Mutating a nanobody against the flavin reductase RutF

The target is RutF, an Actinomycetes NADH-FMN oxidoreductase of the flavin reductase (DIM6/NTAB) family, or possibly one domain of it. The site combines nonpolar patches, serine-rich loops and a helix bearing arginines. None of these nanobodies has been made or assayed, so structures and binding effects alike are predictions.

Target sequence: MTCTAAATAPVVDLPGAFRTVASSAWVVTTRSGDRPVGFTAISVASVSLQPPLLSFNVSRSSSSIDALLSERRAAVHLLADGQEHLARRFAASAAGRFPEDGSWTWDETGLPELPGVVARLAGPVHEVIEAGDSVVLLVRPEVTAVAGGTPLVHHARAYHRLEAL

Starting nanobody: QVQLVESGGGLVQAGGSLRLSCAASGSISDLGAMGWYRQAPGKQRELVAVIYVDGGTEYADSVEGRSTISSDNAKNTVYLQLSSLKPEDTAVYYCNANESIFLFMFYENDYWGQGTQVTVSS

Here is the predicted structure of the unmutated complex.
Amino acid sequence: MTCTAAATAPVVDLPGAFRTVASSAWVVTTRSGDRPVGFTAISVASVSLQPPLLSFNVSRSSSSIDALLSERRAAVHLLADGQEHLARRFAASAAGRFPEDGSWTWDETGLPELPGVVARLAGPVHEVIEAGDSVVLLVRPEVTAVAGGTPLVHHARAYHRLEAL
Amino acid sequence: QVQLVESGGGLVQAGGSLRLSCAASGSISDLGAMGWYRQAPGKQRELVAVIYVDGGTEYADSVEGRSTISSDNAKNTVYLQLSSLKPEDTAVYYCNANESIFLFMFYENDYWGQGTQVTVSS
Repeated sequence: MTCTAAATAPVVDLPGAFRTVASSAWVVTTRSGDRPVGFTAISVASVSLQPPLLSFNVSRSSSSIDALLSERRAAVHLLADGQEHLARRFAASAAGRFPEDGSWTWDETGLPELPGVVARLAGPVHEVIEAGDSVVLLVRPEVTAVAGGTPLVHHARAYHRLEAL
Repeated sequence: QVQLVESGGGLVQAGGSLRLSCAASGSISDLGAMGWYRQAPGKQRELVAVIYVDGGTEYADSVEGRSTISSDNAKNTVYLQLSSLKPEDTAVYYCNANESIFLFMFYENDYWGQGTQVTVSS
């Protein structure tokens, strides 16, 4: 007998490991009827060139998941440094994400748009992949705009500027 | 499991001040933000002020310059000081706590208080 009840099995500490990851900060937007919907994402990734696909994760507990699954269109916004207030806003309560203050508008296709971002991509949801307590969405962009600038970084539950070594 | 209890509402004359408080009971394992939202009759609920875990704050334009959100160092209590009150500030004020364990791989949870009425008479 090599182990007693006092020793516990190793626990996978996924949250602990991912607090160390540095990521670009994005905002994903969609709609529900006439209502704008959006949330902060740090999981946006390029997936394919042919066809062009990007991905992001959405928790099933998200206030935004039903809108994404029903509208099946989304825009993703790469936030610029200095836009950490948007990253915070879209990660806080859904009730405060779309104030009537000029910080967002409807684009020509009826999706919310955030001005001053580094890049914006928008298009239909290509696929929804069930992944435990979350889903992975694949989006096929049909519209792209790249304004440039320095992206906002998320690390250790805080927002940062890039600094060259 | 988390309960938010608002207090400090009531009837106030225009130009007056109020201090709203919100106490959280229960366990919030990964608090991201606490804040105040309001809803006037026939209108949508809107942000008033929010304070983030990193100390950052955000205020709605309609209360900028006459409101202050703060937290008690004893934790789990947030305050909203409103001054120069206007009849347009009349609404039910709701406390919110947002628990965000990781942005998009894990959970986000919102907790709401039952609201406290603020009425500003002219």

Numbering runs sequentially along each chain, not by an antibody scheme. At the start, the binder's D54 and E58 in CDR2 form salt bridges with target R88 and R89, while CDR3 stretches from target I42 to S93 and R97.

1. Combining N98L, F104Y and F106Y in CDR3 makes the modelled interaction much weaker. Position 98 still rests on target A92, but Y104 leaves target I42 for N57 and S134, and Y106 leaves target L14 for F39, T40 and V58. The binder's E108 also loses its backbone hydrogen bond to target S61. The added hydroxyls may reseat the loop unfavorably, though no mutation can be blamed individually.

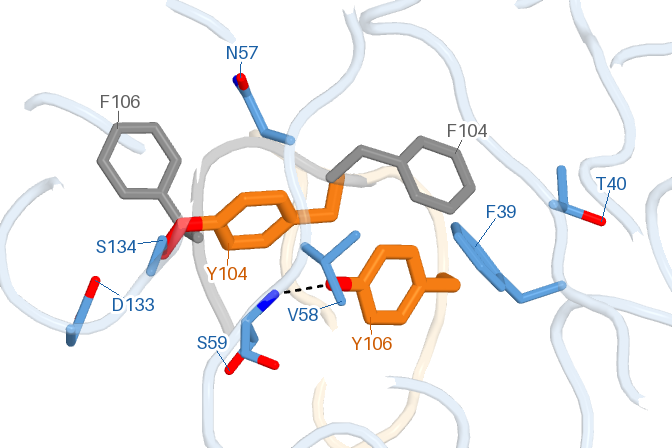
F104Y and F106Y near target F39, T40, N57 and S134, with the old binder overlaid on the new pose, old side chains gray, new ones orange and target residues blue. Here and below, any dashes link polar atoms that lie close in one sampled model; only those that persist from model to model count as bonds in the text.

2. F106L alone comes out behind in the prediction. The phenylalanine touches target L14 and makes a backbone hydrogen bond to S59, whereas leucine only meets target T40. The backbone bond from binder E108 to target S61 goes too, suggesting that phenylalanine helps hold this stretch of CDR3 in place.

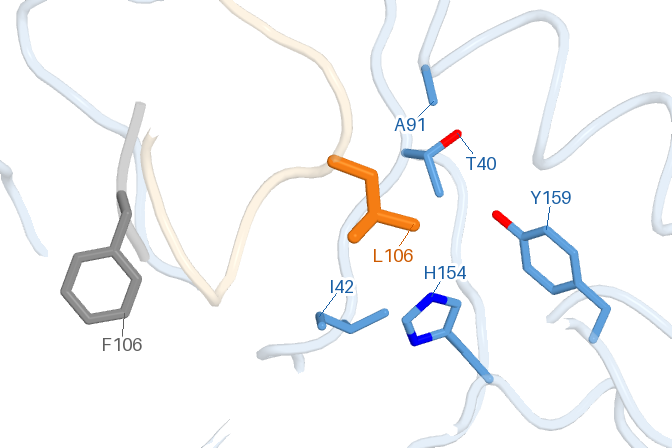
F106L near target T40, I42 and A91, with the old binder superimposed on the new pose.

3. V53I, in CDR2, leaves the predicted interaction essentially unchanged. Valine only grazes target R157 and isoleucine finds no lasting partner, so the extra carbon apparently has little to offer. The starting sequence remains the best design so far.

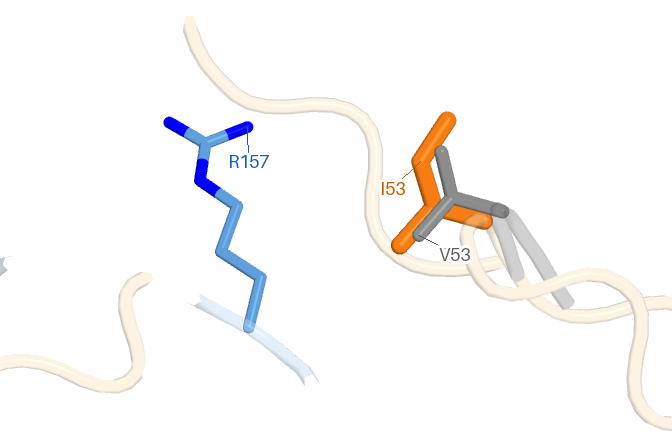
V53I beside target R157.

4. Y52H, next door, is predicted to be tolerated, with no gain worth keeping. Histidine gives up the tyrosine's contact with target A92 but still lies against R88. Either flat ring seems an adequate partner for the arginine.

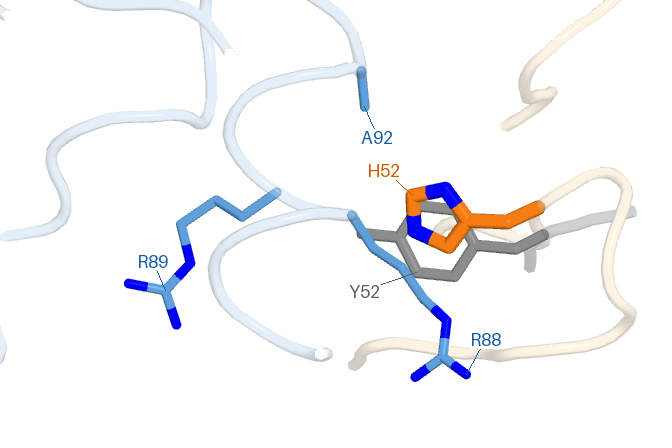
Y52H with target R88, R89 and A92.

5. With Y52Q, the modelled interaction gets weaker. Glutamine also loses target A92 and stays against R88, even adding a hydrogen bond to its backbone. Since histidine does without A92 at no evident cost, the likelier problem is replacing a rigid ring with a flexible chain.

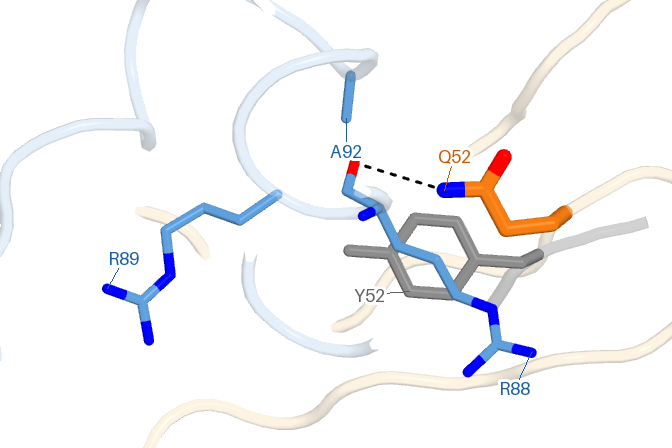
Y52Q with target R88, R89 and A92.

6. F102L, in CDR3, comes out ahead in the prediction and becomes the best design so far. Phenylalanine has no settled contact, whereas leucine nestles against target T40, I42 and H154, probably because a smaller, branched side chain fits there more easily. Nearby, binder S100 gains a hydrogen bond to the backbone of target A91, and binder F106 now rests on that alanine.

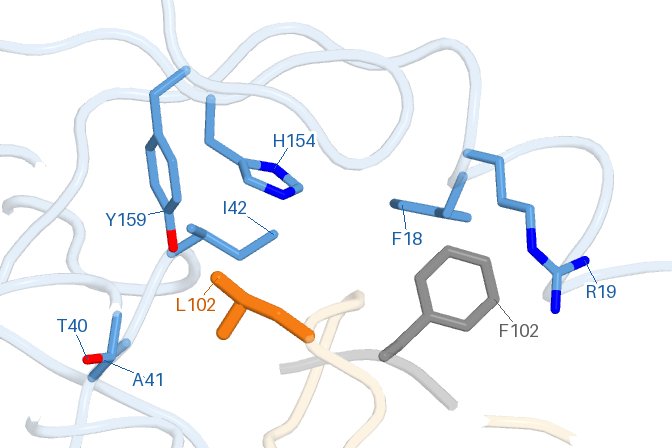
F102L among target T40, I42, H154 and Y159.

7. S100L, added to that design, is predicted to be damaging. The serine's hydrogen bond to the backbone of target A91 gives way to nonpolar contact with the same residue. The cost could come from the lost bond, leucine's bulk or both.

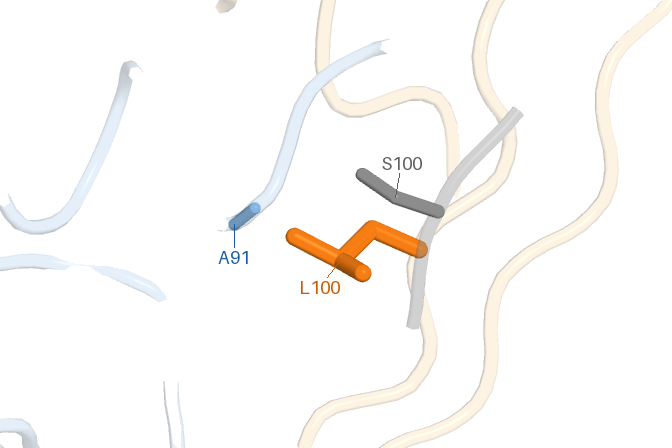
S100L beside target A91.

8. G32Y, in CDR1, strengthens the modelled interaction and is carried forward. Where glycine has no stable contact, tyrosine covers target A91 and A92 and hydrogen-bonds to the backbone of R88. Small alanine side chains plausibly leave room for a ring to approach while its hydroxyl reaches the main chain.

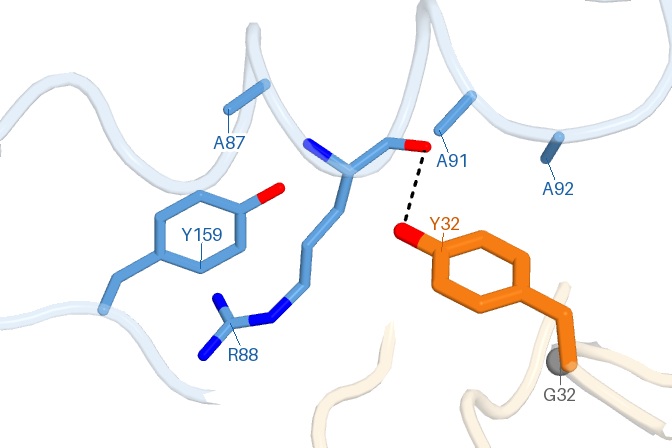
G32Y with target R88, A91 and A92.

9. The Y52N variant falls far behind in the prediction. Asparagine still touches target R88, but binder Y32 loses its hydrogen bond to that residue's backbone. Together with the histidine and glutamine results, this points to a preference for an aromatic ring at 52, which may also support Y32.

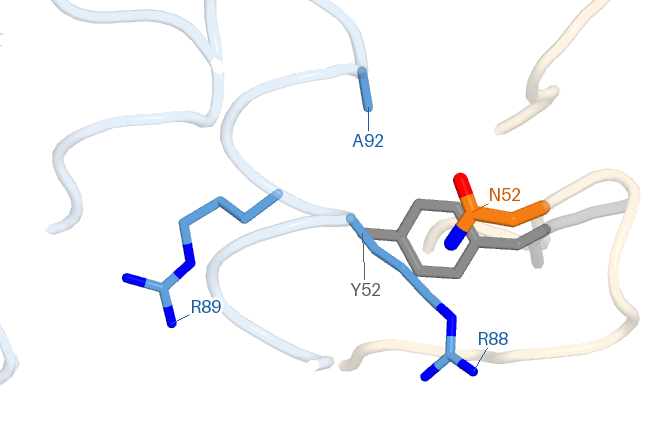
Y52N with target R88, R89 and A92.

10. M105G, in CDR3, is predicted to be advantageous and joins the best design so far. Methionine merely brushes target N57, S59, D133 and S134, while glycine makes a backbone-to-backbone hydrogen bond with S59. Binder F104 gains contact with target P15 and switches its backbone bond from target N57 to S134. Glycine's conformational freedom probably lets the loop settle against these strands.

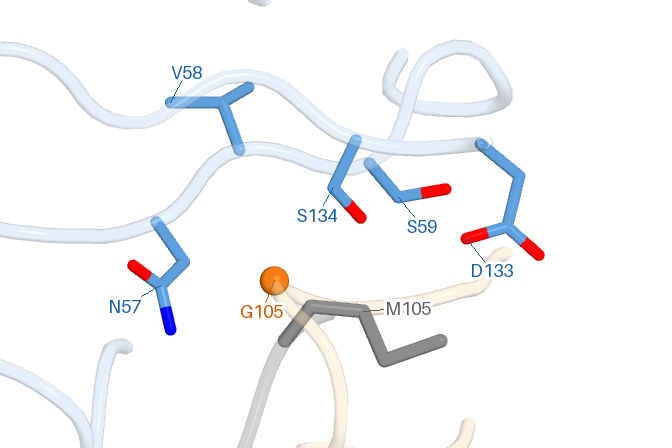
M105G near target N57, S59, D133 and S134.

11. E58D makes no appreciable difference to the prediction and is not kept. The shorter acid loses the salt bridge to target R89, which suggests that this pairing contributes little, as is common for charges exposed to water.

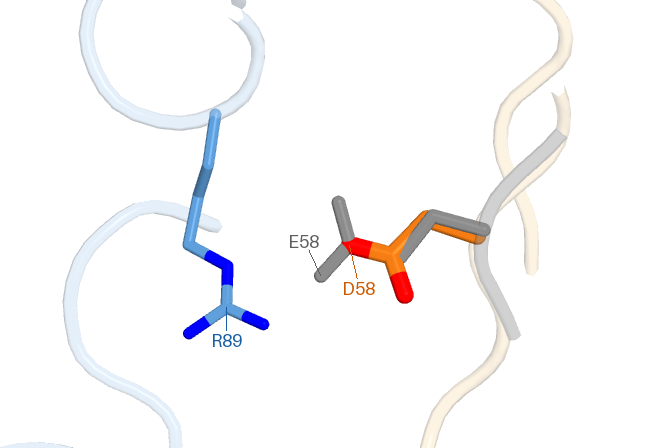
E58D with target R89.

12. Together, D54Y, F104L and D110T are predicted to be severely damaging. Beforehand, D54 pairs with target R88, F104 lies on target L14 and P15, and D110 hydrogen-bonds to target S93. The variant cannot be placed reliably on the target, so its contacts cannot tell us which change matters.

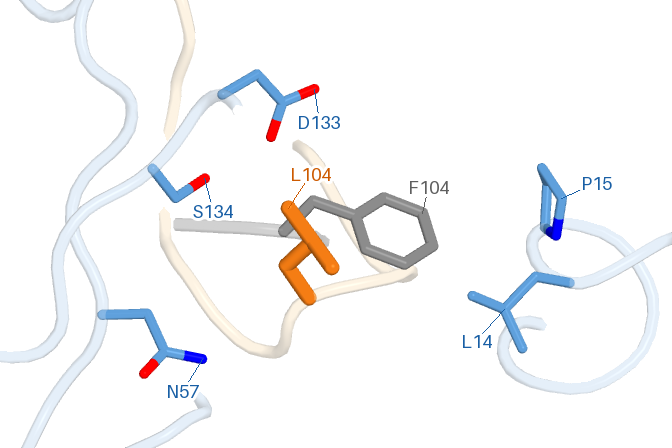
F104L with target L14, P15 and S134.

13. With G56Q, S100V and L103D, the modelled interaction gets stronger, and all three are retained. Q56 reaches target R88, where glycine had no regular contact. V100 trades the serine's hydrogen bond for packing against target A91, and D103 only skims target F18, on which leucine rested. Valine may fit position 100 better than leucine does, or gains elsewhere may hide a cost; the contributions cannot be separated.

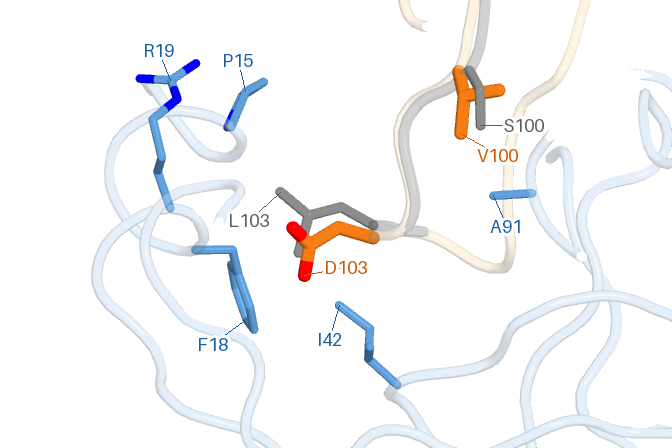
L103D and S100V with target F18, R19, I42 and A91.

14. The combination of Y32T, D54G and Y107F comes out level in the prediction and is not adopted. T32 loses the tyrosine's contacts with target R88, A91 and A92, G54 loses the salt bridge to target R88, and F107 stays on target S61. New packing may compensate, with binder Y52 meeting target A92 and binder F106 meeting target T40 and F90, but the contacts do not fully explain the result.

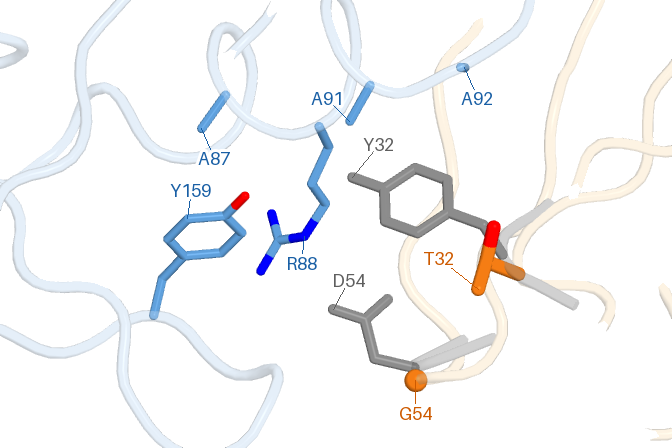
Y32T and D54G with target R88, A91 and A92.

15. E58V, D103L and E108R together leave the modelled interaction far weaker, and the pose shifts. E108 hydrogen-bonds to target S61 and S63 and pairs with target R97, whereas arginine keeps only a glancing contact with S61. V58 loses target R89, and L103 lies against target L14 and F18. The charge reversal near R97 is the leading suspect, since the R89 bridge seems dispensable and earlier designs accommodate L103, but it is not tested alone.

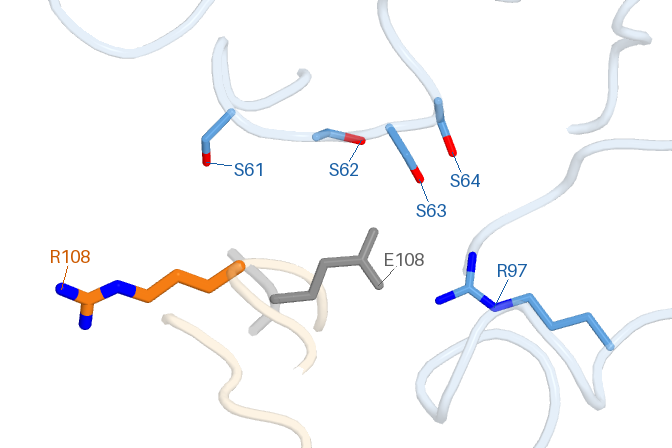
E108R with target S61, S62, S63 and R97.

The best design overall is variant 13, which carries G32Y, G56Q, S100V, F102L, L103D and M105G. It comes out far ahead of the start in the prediction, with a confidently modelled interface.

Final sequence: QVQLVESGGGLVQAGGSLRLSCAASGSISDLYAMGWYRQAPGKQRELVAVIYVDGQTEYADSVEGRSTISSDNAKNTVYLQLSSLKPEDTAVYYCNANEVILDFGFYENDYWGQGTQVTVSS

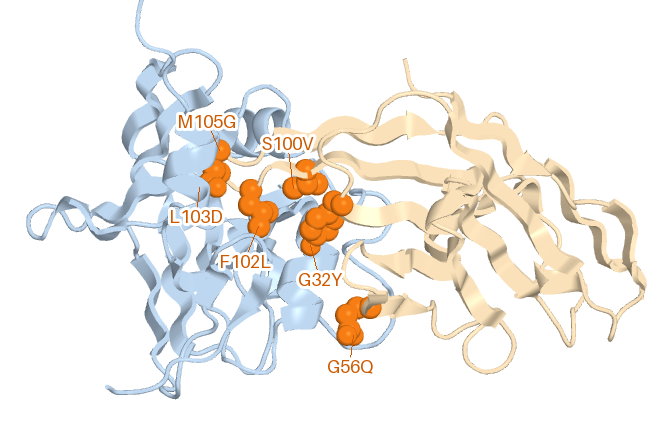
The final complex, with the target pale blue, the binder pale orange and side chains that differ from the start as orange spheres.

Against this target, the predictions favor a closely fitting CDR3, with leucine at 102 against target T40, I42 and H154, glycine at 105 beside the backbone of target S59, and phenylalanine at 106. With less certainty, because they change only in combinations, they also favor F104 on target L14, P15 and F18, E108 between the target's serine loop and R97, and D110 at target S93.

Around target R88 to A92, the predictions prefer an aromatic ring at binder position 52 and reward tyrosine at 32, although that tyrosine is replaceable in one combination. The binder's Q56, V100 and D103 are supported only as a set, and positions 53 and 58 accept conservative changes. The substitutions to avoid are amides at 52, leucine at 100 or 106 and, probably, a positive charge at 108.